Notebook on a nanobody against chlorophyllide reductase

The site studied here poses a mixed chemical problem. One face is helical and greasy, lined with leucine, valine and alanine, and it wants to be covered by side chains that avoid water. Around it sit charged arginines and aspartates, and beside it runs a loop whose backbone can hydrogen-bond to a partner. A binder has to fill the greasy part without spoiling the polar contacts at its edge.

The target is chlorophyllide reductase from Hyphomicrobiales, possibly only one domain of it, and the binder is a nanobody. Everything below, structures and outcomes alike, is computed; nothing has been measured. Numbering runs sequentially along each chain shown, so it is not a standard antibody scheme.

Target sequence: MPFFHRKTALAIVGAAATLMQPFAATALPSTAKGQISVGQVMEMIEKADSSPTARQTLVAYVAGVGEAAGVMVDTIGNGGSRIVSCKNAFRLDTGSVRAALKTGAPRQSTWSETPATPLIVADMVKRAGCRIKN
Starting binder sequence: EVQLVESGGGLVQAGGSLRLSCVASGIFVRTVEMAWYRQPPGNERDWVATIFGAVTLTADSVKGRFTVSRDNAKNTLYLQMNSLEPEDTATYYCWDNDNKIWGQGTLVTVSS

Structure prediction before any mutation:
Amino acid sequence: MPFFHRKTALAIVGAAATLMQPFAATALPSTAKGQISVGQVMEMIEKADSSPTARQTLVAYVAGVGEAAGVMVDTIGNGGSRIVSCKNAFRLDTGSVRAALKTGAPRQSTWSETPATPLIVADMVKRAGCRIKN
Amino acid sequence: EVQLVESGGGLVQAGGSLRLSCVASGIFVRTVEMAWYRQPPGNERDWVATIFGAVTLTADSVKGRFTVSRDNAKNTLYLQMNSLEPEDTATYYCWDNDNKIWGQGTLVTVSS
């Protein structure tokens, strides 16, 4: 029985690695100060159709932003030195979020450095018709 | 027991409109994350839209044409579908994301 001394290089490990890499959400980076960037939110919006993880992350982020803003308005209006009054409830949708981000950061080259949340909140507050009362 | 019952499906010509309803019992639609999914013939279920609190999210494939809403007094979730295309042909399902419950589905057929 002839046996060959050749060691067959096992390239199978490399091929298996190229077939199924786990998609760590390679989210575009947060800002240098650790804030959620326009790039990250836009990527979640773009992936929401096909990625349950991106979709669930987007829902949680957008709902959290709206709820936190509402809590702050209620807190200021009840016990602060200023009263904020809004004509409408806060509402966020994919269209309004995308539009606010594109208006506030029109060049995609700036998205990794531009904080998303201030742009979304400013747009939401404006659409709700908020004003400061004396 | 949570139950979701869809209705409003049917046959419609391309360019037409339909409104789907999902009547819920055992939950209040106001307090849960609700969604619409659709299953084209021979394919997997695809996400269409989500509503939770004051937030609505809509899939890019139907953006500008479909609108999710709810009527809390009727405990009903809606999907308004406009500018329908043959590619929108599917069984549409209501989904309670909190309790992981599907409705029975309602068939929408869009003819050329």
């Amino acid at each position: 029985m002839p046996f060959f001394h050749r060691k067959t290089a096992l390239a199978i490990v490399g091929a298996a690695a190229t077939l199924m890499q786990p998609f760590a959400a390679t989210a575009l980076p947060s800002t240098a100060k650790g804030q959620i960037s326009v790039g990250q939110v836009m990527e979640m919006i773009e992936k929401a159709d096909s990625s349950p993880t991106a979709r669930q992350t987007l829902v949680a982020y957008v709902a959290g932003v709206g709820e936190a803003a509402g809590v702050m308005v209620d807190t200021i209006g009840n016990g602060g030195s200023r009263i904020v009054s809004c004509k409408n409830a806060f509402r966020l949708d994919t269209g309004s979020v995308r539009a606010a981000l594109k208006t506030g950061a029109p060049r995609q080259s700036t998205w990794s450095e531009t904080p998303a949340t201030p742009l979304i909140v400013a747009d939401m507050v404006k659409r709700a018709g908020c004003r400061i009362k004396n | 027991e949570v139950q979701l019952v869809e209705s409003g499906g049917g046959l419609v010509q391309a360019g037409g409109s339909l409104r789907l309803s999902c009547v819920a019992s055992g939950i209040f639609v106001r307090t849960v994350e609700m969604a619409w999914y659709r299953q084209p013939p021979g394919n997997e279920r695809d996400w269409v839209a989500t509503i939770f609190g004051a937030v609505t999210l809509t899939a890019d494939s139907v953006k500008g044409r479909f609108t999710v809403s709810r009527d809390n007094a009727k405990n009903t979730l809606y999907l308004q579908m406009n500018s329908l295309e043959p590619e929108d042909t599917a069984t549409y399902y209501c989904w309670d994301n909190d309790n992981k419950i599907w409705g029975q589905g309602t068939l929408v057929t869009v003819s050329s």

In the starting model, the binder's second variable loop (CDR2) does most of the work. Its Phe52, Val55 and Leu57 cover target residues Leu58, Val59, Val62 and Ala63. The backbones of its Ala54, Thr56 and Thr58 hydrogen-bond to the target loop at Leu92 and Thr94. In the framework, Trp47 lies against target Ala48, Asp49 and Arg55, while Asp60 forms a salt bridge with target Arg98. This is the first parent sequence.

Quick pass on tyrosine in place of Thr50 and glutamine in place of Thr58, both in CDR2: the pair seems to hurt binding badly, by prediction. In the parent sequence Thr50 only grazes target Val59, and Thr58 gives a backbone hydrogen bond to target Thr94. The mutant yields no pose reliable enough to read. The much larger tyrosine may crowd the helix, but the two changes are not separated. The parent sequence stays.

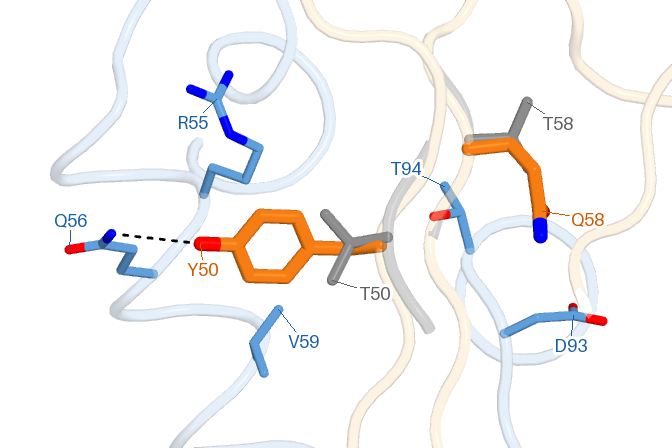
Tyrosine in place of Thr50 and glutamine in place of Thr58, with the old side chains gray, the new ones orange and target residues, including Arg55, Val59 and Thr94, blue. In every panel, a dashed line is a polar contact in that particular model; a bond that most other predictions lack is treated as absent in the text.

With valine in place of Ala54 (CDR2) and glutamine in place of Asn97 (CDR3) installed, the binder is predicted to prove superior. Val54 keeps the backbone hydrogen bonding with target Leu92 and adds a contact with target Phe90. Gln97 now touches target Gln56, where Asn97 had no steady partner, and the binder's Glu33 gains a hydrogen bond to Gln56. A larger greasy side chain beside Phe90 plausibly helps, though the credit is shared. Both changes carry forward.

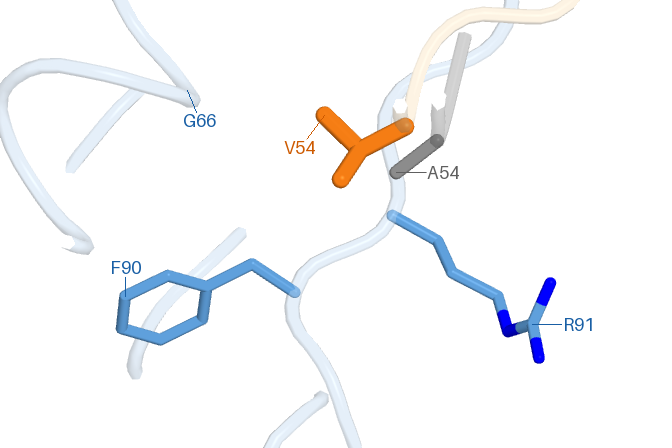
Valine in place of Ala54, near target Gly66, Phe90 and Arg91.

Binding to the target is what is examined for the mutant with aspartate in place of Phe52 and asparagine in place of Leu57, and the predicted result is a large loss relative to the parent sequence. Phe52 covers target Val59 and Ala63, and Leu57 covers Leu58 and Val59. No dependable pose remains for the mutant. Putting a charge and a polar amide against a greasy helix likely costs the binder its cover there. Neither change is kept.

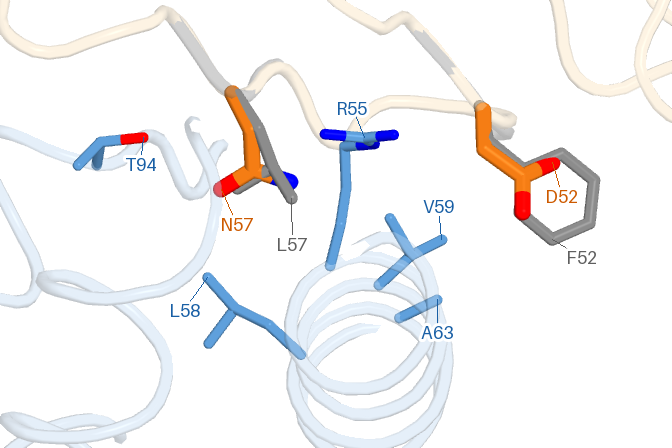
Aspartate in place of Phe52 and asparagine in place of Leu57, laid onto the earlier design's pose, near target Leu58, Val59 and Ala63.

Quick pass on glycine in place of Val54 and tyrosine in place of Leu57: predicted binding seems to be hurt severely. Val54 had been touching target Phe90, and Leu57 target Leu58 and Val59; the mutant's own contacts cannot be read with confidence. Glycine has no side chain to offer Phe90, and tyrosine is bulkier and more polar than leucine, so either could contribute. The parent sequence stands.

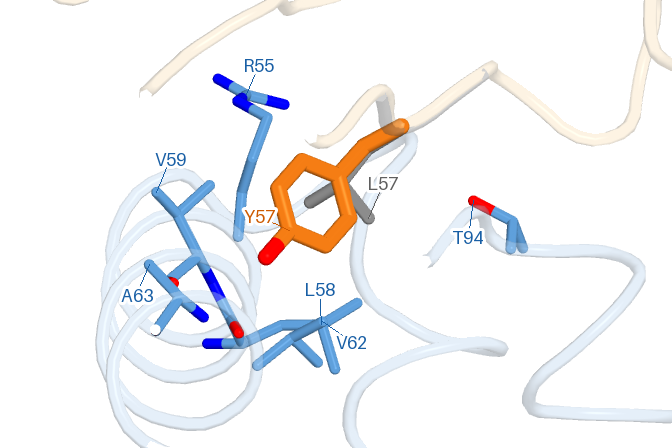
Tyrosine in place of Leu57, laid onto the earlier design's pose, near target Leu58, Val59, Val62 and Ala63.

With glutamine in place of Glu33 (CDR1) and methionine in place of Thr56 (CDR2) installed, the binder is expected to prove superior. Gln33 still hydrogen-bonds to target Gln56, as Glu33 did. Met56 keeps the backbone hydrogen bonding with Leu92 and Thr94 and adds a contact with target Arg91, which threonine lacked. The longer side chain probably explains that added contact, but the gain belongs to the pair. Both changes join the parent sequence.

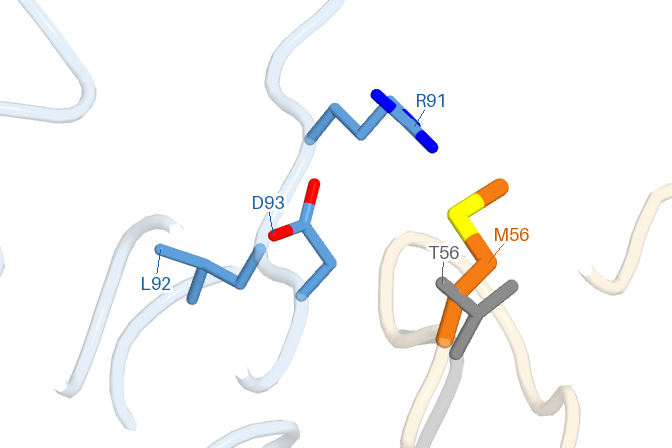
Methionine in place of Thr56, near target Arg91, Leu92 and Asp93.

Binding to the target is what is examined for glutamate in place of Leu57 with serine in place of Thr58, and the predicted result is a steep loss relative to the parent sequence. Leu57 sits on target Leu58 and Val59; Thr58 contributes a backbone hydrogen bond to Thr94. The mutant has no trustworthy pose. A negative charge on a greasy patch is the likelier fault, though serine is not tested alone. Both changes are dropped.

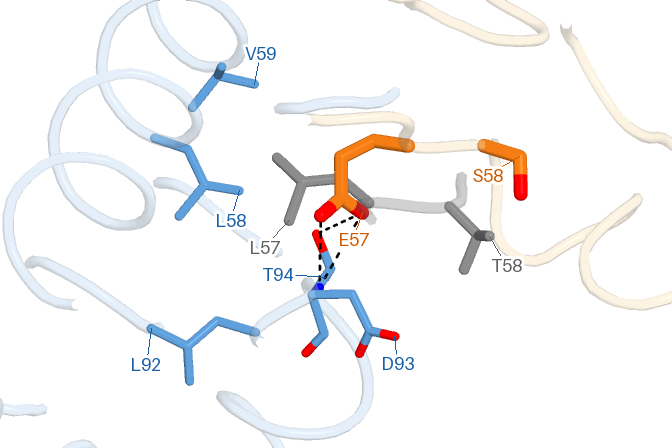
Glutamate in place of Leu57 and serine in place of Thr58, near target Leu58, Val59 and Thr94.

Quick pass on threonine in place of Met56 and valine in place of Leu57: the pair seems to hurt binding, in the model's estimate. Thr56 retains its backbone hydrogen bonding but loses target Arg91. Val57 still covers Leu58 and Val59, and Thr50 picks up Val59. The lost Arg91 contact is one plausible cause; valine's smaller size may be another. Met56 and Leu57 remain.

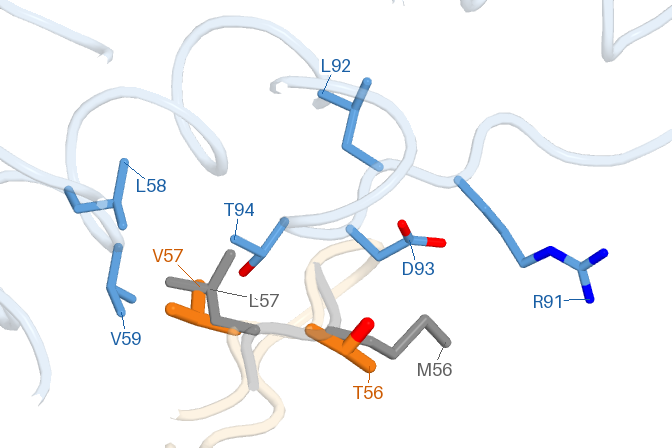
Threonine in place of Met56 and valine in place of Leu57, near target Leu58, Val59 and Arg91.

With threonine in place of Phe52 and isoleucine in place of Thr58 installed, the binder is predicted to prove inferior. Phe52 had covered target Val59 and Ala63, whereas Thr52 meets Val59 only faintly. Ile58 preserves the backbone hydrogen bond to Thr94. The smaller, more polar residue at 52 therefore looks the more likely source of the loss. The parent sequence is unchanged.

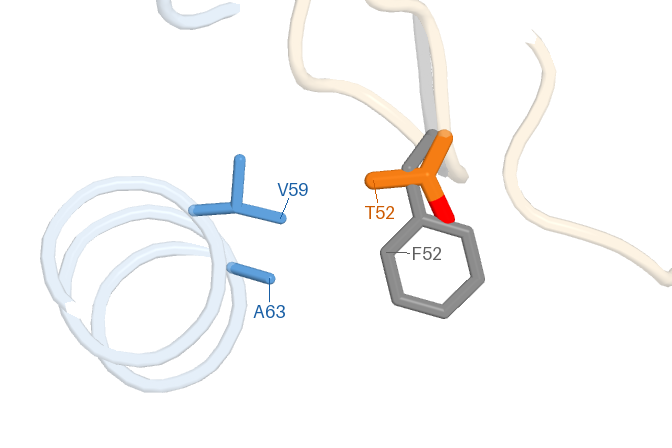
Threonine in place of Phe52, near target Val59 and Ala63.

Binding to the target is what is examined for arginine in place of Val54 and threonine in place of Leu57, and the predicted result is a large loss relative to the parent sequence. Val54 touches Phe90 and Leu57 touches Leu58 and Val59, but no firm pose shows where their replacements go. Arginine brings a positive charge close to target Arg91, which may be unfavorable, and threonine gives up greasy surface. Neither is adopted.

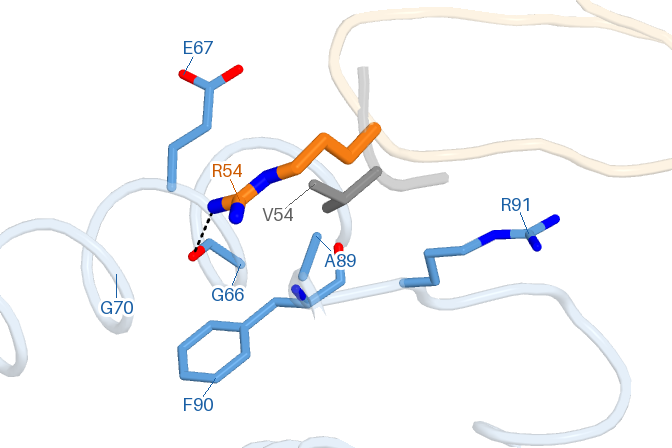
Arginine in place of Val54, near target Gly66, Glu67, Phe90 and Arg91.

Quick pass on alanine in place of Val54 and glycine in place of Leu57: the mutant seems to lose a great deal of predicted binding. Alanine at 54 is the starting residue restored; glycine removes the whole side chain that covers Leu58 and Val59. The modelled complex is too uncertain to compare contacts. Both changes shrink greasy surface, which probably matters, but their shares are unknown. The parent sequence holds.

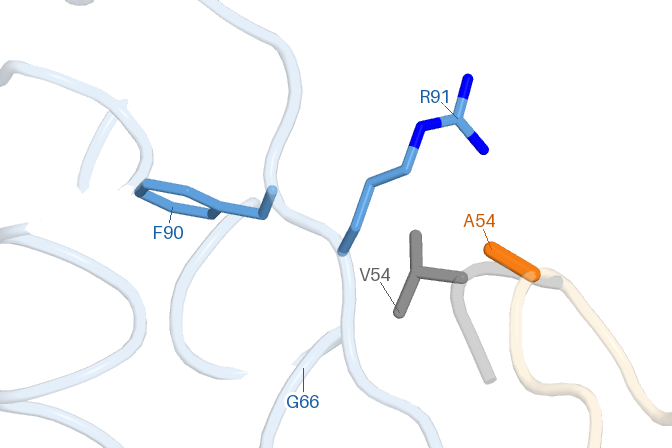
Alanine in place of Val54, near target Gly66, Phe90 and Arg91.

With isoleucine in place of Val55 and tyrosine in place of Leu57 installed, the binder is predicted to prove far inferior. Val55 lies on target Val62 and Ala63, next to the patch Leu57 covers. The replacements settle into no convincing pose. Both are larger than what they replace, so crowding is a reasonable suspicion. Val55 and Leu57 stay.

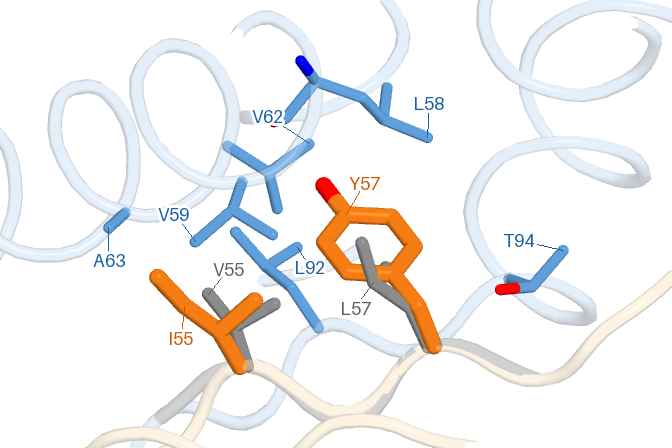
Isoleucine in place of Val55 and tyrosine in place of Leu57, laid onto the earlier design's pose, near target Leu58, Val59, Val62 and Ala63.

Binding to the target is what is examined for tryptophan in place of Val54 and leucine in place of Val55, and the predicted result is a large loss relative to the parent sequence. Here the pose can be read, and it shows more contacts at these positions. Trp54 reaches Gly66, Glu67, Phe90 and Arg91 and keeps its backbone hydrogen bonding with Leu92; Leu55 touches Val59, Val62 and Leu92. Met56, however, loses Arg91. That one lost contact hardly explains so large a drop; strain from the added bulk is possible. The changes are discarded.

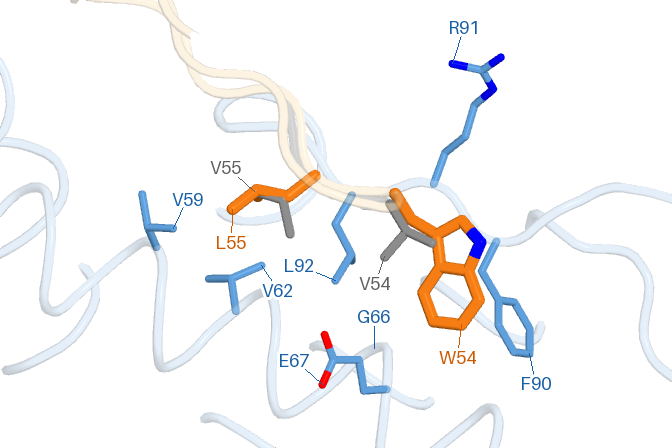
Tryptophan in place of Val54 and leucine in place of Val55, near target Val59, Val62, Gly66, Phe90 and Arg91.

Quick pass on leucine in place of Phe52 and alanine in place of Val55: the pair seems to help predicted binding. Leu52 still covers Val59 and Ala63, and Ala55 still meets Val62 and Ala63. Around them, Thr50 gains Val59, Val54 gains Gly66 and Leu57 gains Val62, while Trp47 gives up Asp49. Smaller side chains may let the loop settle closer to the helix. Both changes enter the parent sequence, their separate effects unresolved.

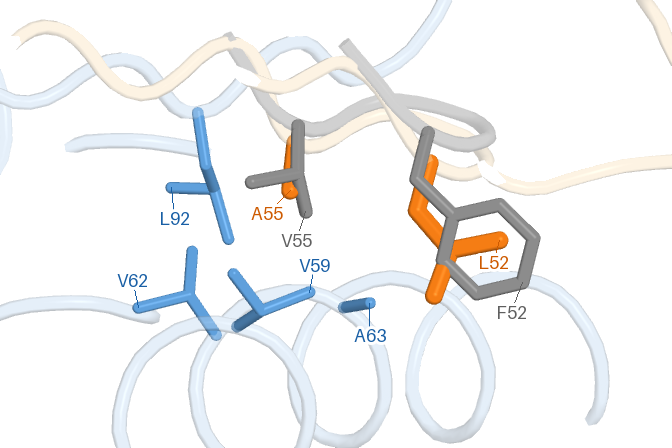
Leucine in place of Phe52 and alanine in place of Val55, near target Val59, Val62, Ala63 and Leu92.

With asparagine in place of Gln33 and histidine in place of Leu57 installed, the binder is predicted to prove far inferior. Gln33 hydrogen-bonds to target Gln56, and Leu57 now covers Leu58, Val59 and Val62. The mutant's pose is too doubtful to show what replaces them. Histidine is more polar than leucine and so suits this patch poorly; asparagine's shorter reach may also count. The parent sequence remains.

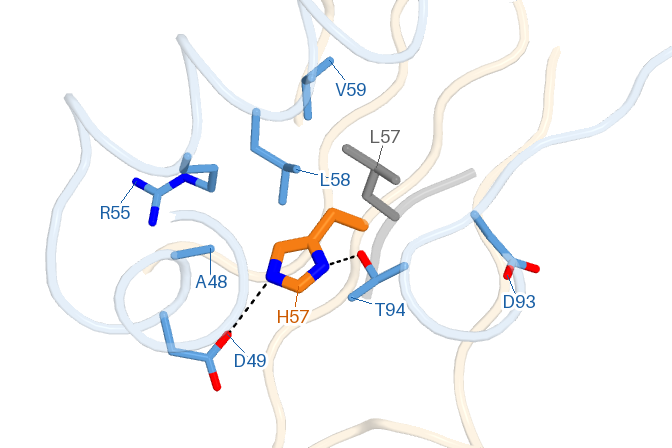
Histidine in place of Leu57, near target Arg55, Leu58, Val59 and Thr94.

Binding to the target is what is examined for methionine in place of Ala55 and tryptophan in place of Met56, and the predicted result is a loss relative to the parent sequence. Met55 adds Val59 to its contacts, and Trp56 keeps Arg91 and the backbone hydrogen bonding. Elsewhere Leu52 loses Val59, Leu57 loses Val62, and Ser61 loses one hydrogen bond to Asp49, while Asp60 comes near that same negative charge. The extra bulk may be displacing its neighbors. Ala55 and Met56 are retained.

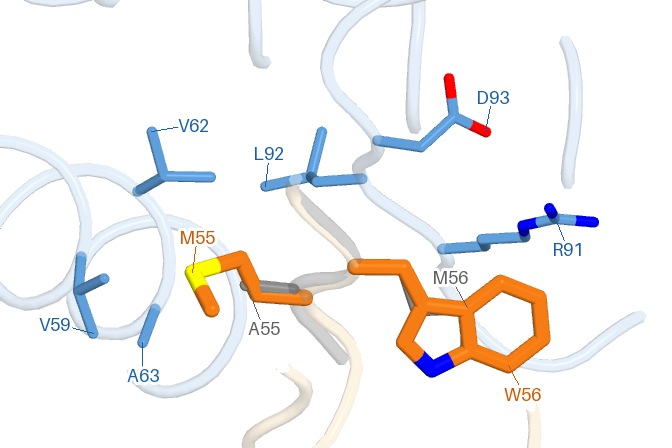
Methionine in place of Ala55 and tryptophan in place of Met56, near target Val59, Val62, Ala63 and Arg91.

Quick pass on isoleucine in place of Val54 and phenylalanine in place of Leu57: the pair seems binding-neutral, as computed. Ile54 keeps Gly66, Phe90 and the backbone hydrogen bonding with Leu92, and adds Arg91. Phe57 holds Leu58, Val59 and Val62. Trp47 regains Asp49, while Ala55 loses Val62. Both replacements remain greasy, which may be why little changes. With no gain, the parent sequence is kept.

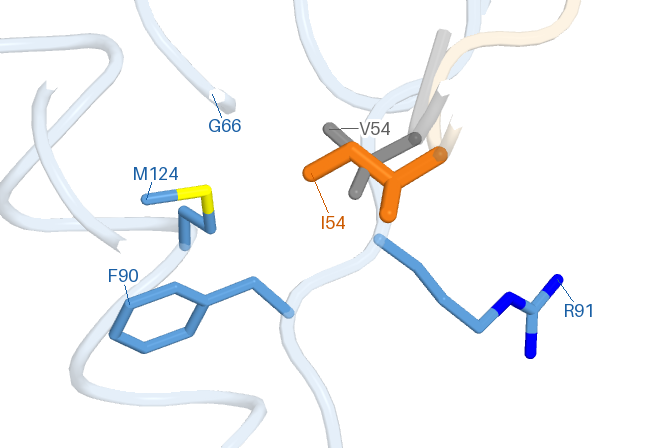
Isoleucine in place of Val54, near target Gly66, Phe90 and Arg91.

With tyrosine in place of Ala55 and valine in place of Leu57 installed, the binder is predicted to prove far inferior. Tyr55 spreads over Leu58, Val59, Val62, Ala63, Leu92 and Asp93, but Val57 is left with only faint contact to Val59 and Thr94. Ser61 loses its hydrogen bonds to Asp49, and Asp60 moves close to that like charge. The large ring probably gains its contacts at its neighbors' expense. Neither change is kept.

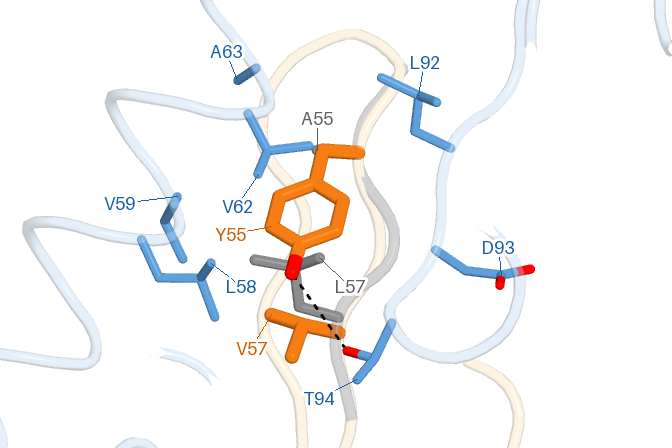
Tyrosine in place of Ala55 and valine in place of Leu57, near target Leu58, Val59, Val62, Ala63 and Leu92.

The best design overall is therefore the parent sequence that took in leucine at 52 and alanine at 55, on top of Gln33, Val54, Met56 and Gln97. It is predicted to be a far stronger binder than the starting design.

Final binder sequence: EVQLVESGGGLVQAGGSLRLSCVASGIFVRTVQMAWYRQPPGNERDWVATILGVAMLTADSVKGRFTVSRDNAKNTLYLQMNSLEPEDTATYYCWDQDNKIWGQGTLVTVSS

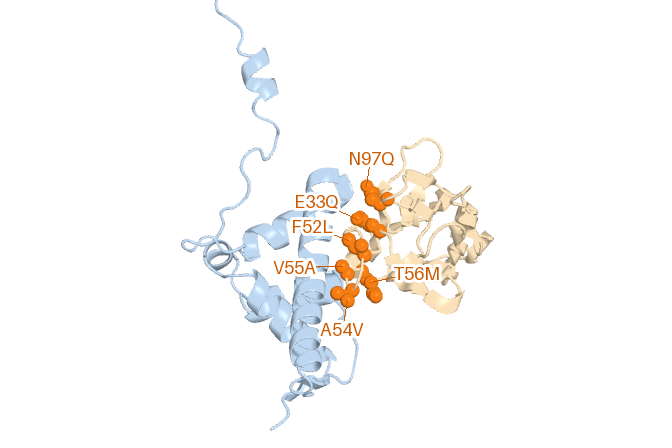
The whole final complex, with the target pale blue, the binder pale orange and the side chains that differ from the start shown as orange spheres.

What the predictions favor for this target is a compact, greasy CDR2 held by backbone hydrogen bonds. Position 57 carries much of the interface and favors leucine, with phenylalanine apparently tolerated; every mutant with a polar, charged, smaller or tyrosine side chain there fares worse, though always alongside a second change. Position 54 favors a mid-sized greasy residue, valine or isoleucine, against Phe90; glycine, alanine, arginine and tryptophan all appear in losing pairs. Position 52 needs a greasy side chain over Val59 and Ala63, and leucine serves; aspartate and threonine do not seem to. Position 55 favors small alanine, since larger residues there come with losses even when they touch more of the target.

Position 56 favors methionine beside Arg91 over threonine or tryptophan, again judged only in pairs. Glutamine at 33 keeps a hydrogen bond to Gln56, and threonine at 58 is best left alone, as no replacement has appeared in a better design. At the polar edge, it seems wise to preserve the hydrogen bonds of Asp60 and Ser61 to Asp49 and the salt bridge from Asp60 to Arg98. Above all, avoid charge on the greasy helix, and do not take a longer list of contacts as proof of a better fit.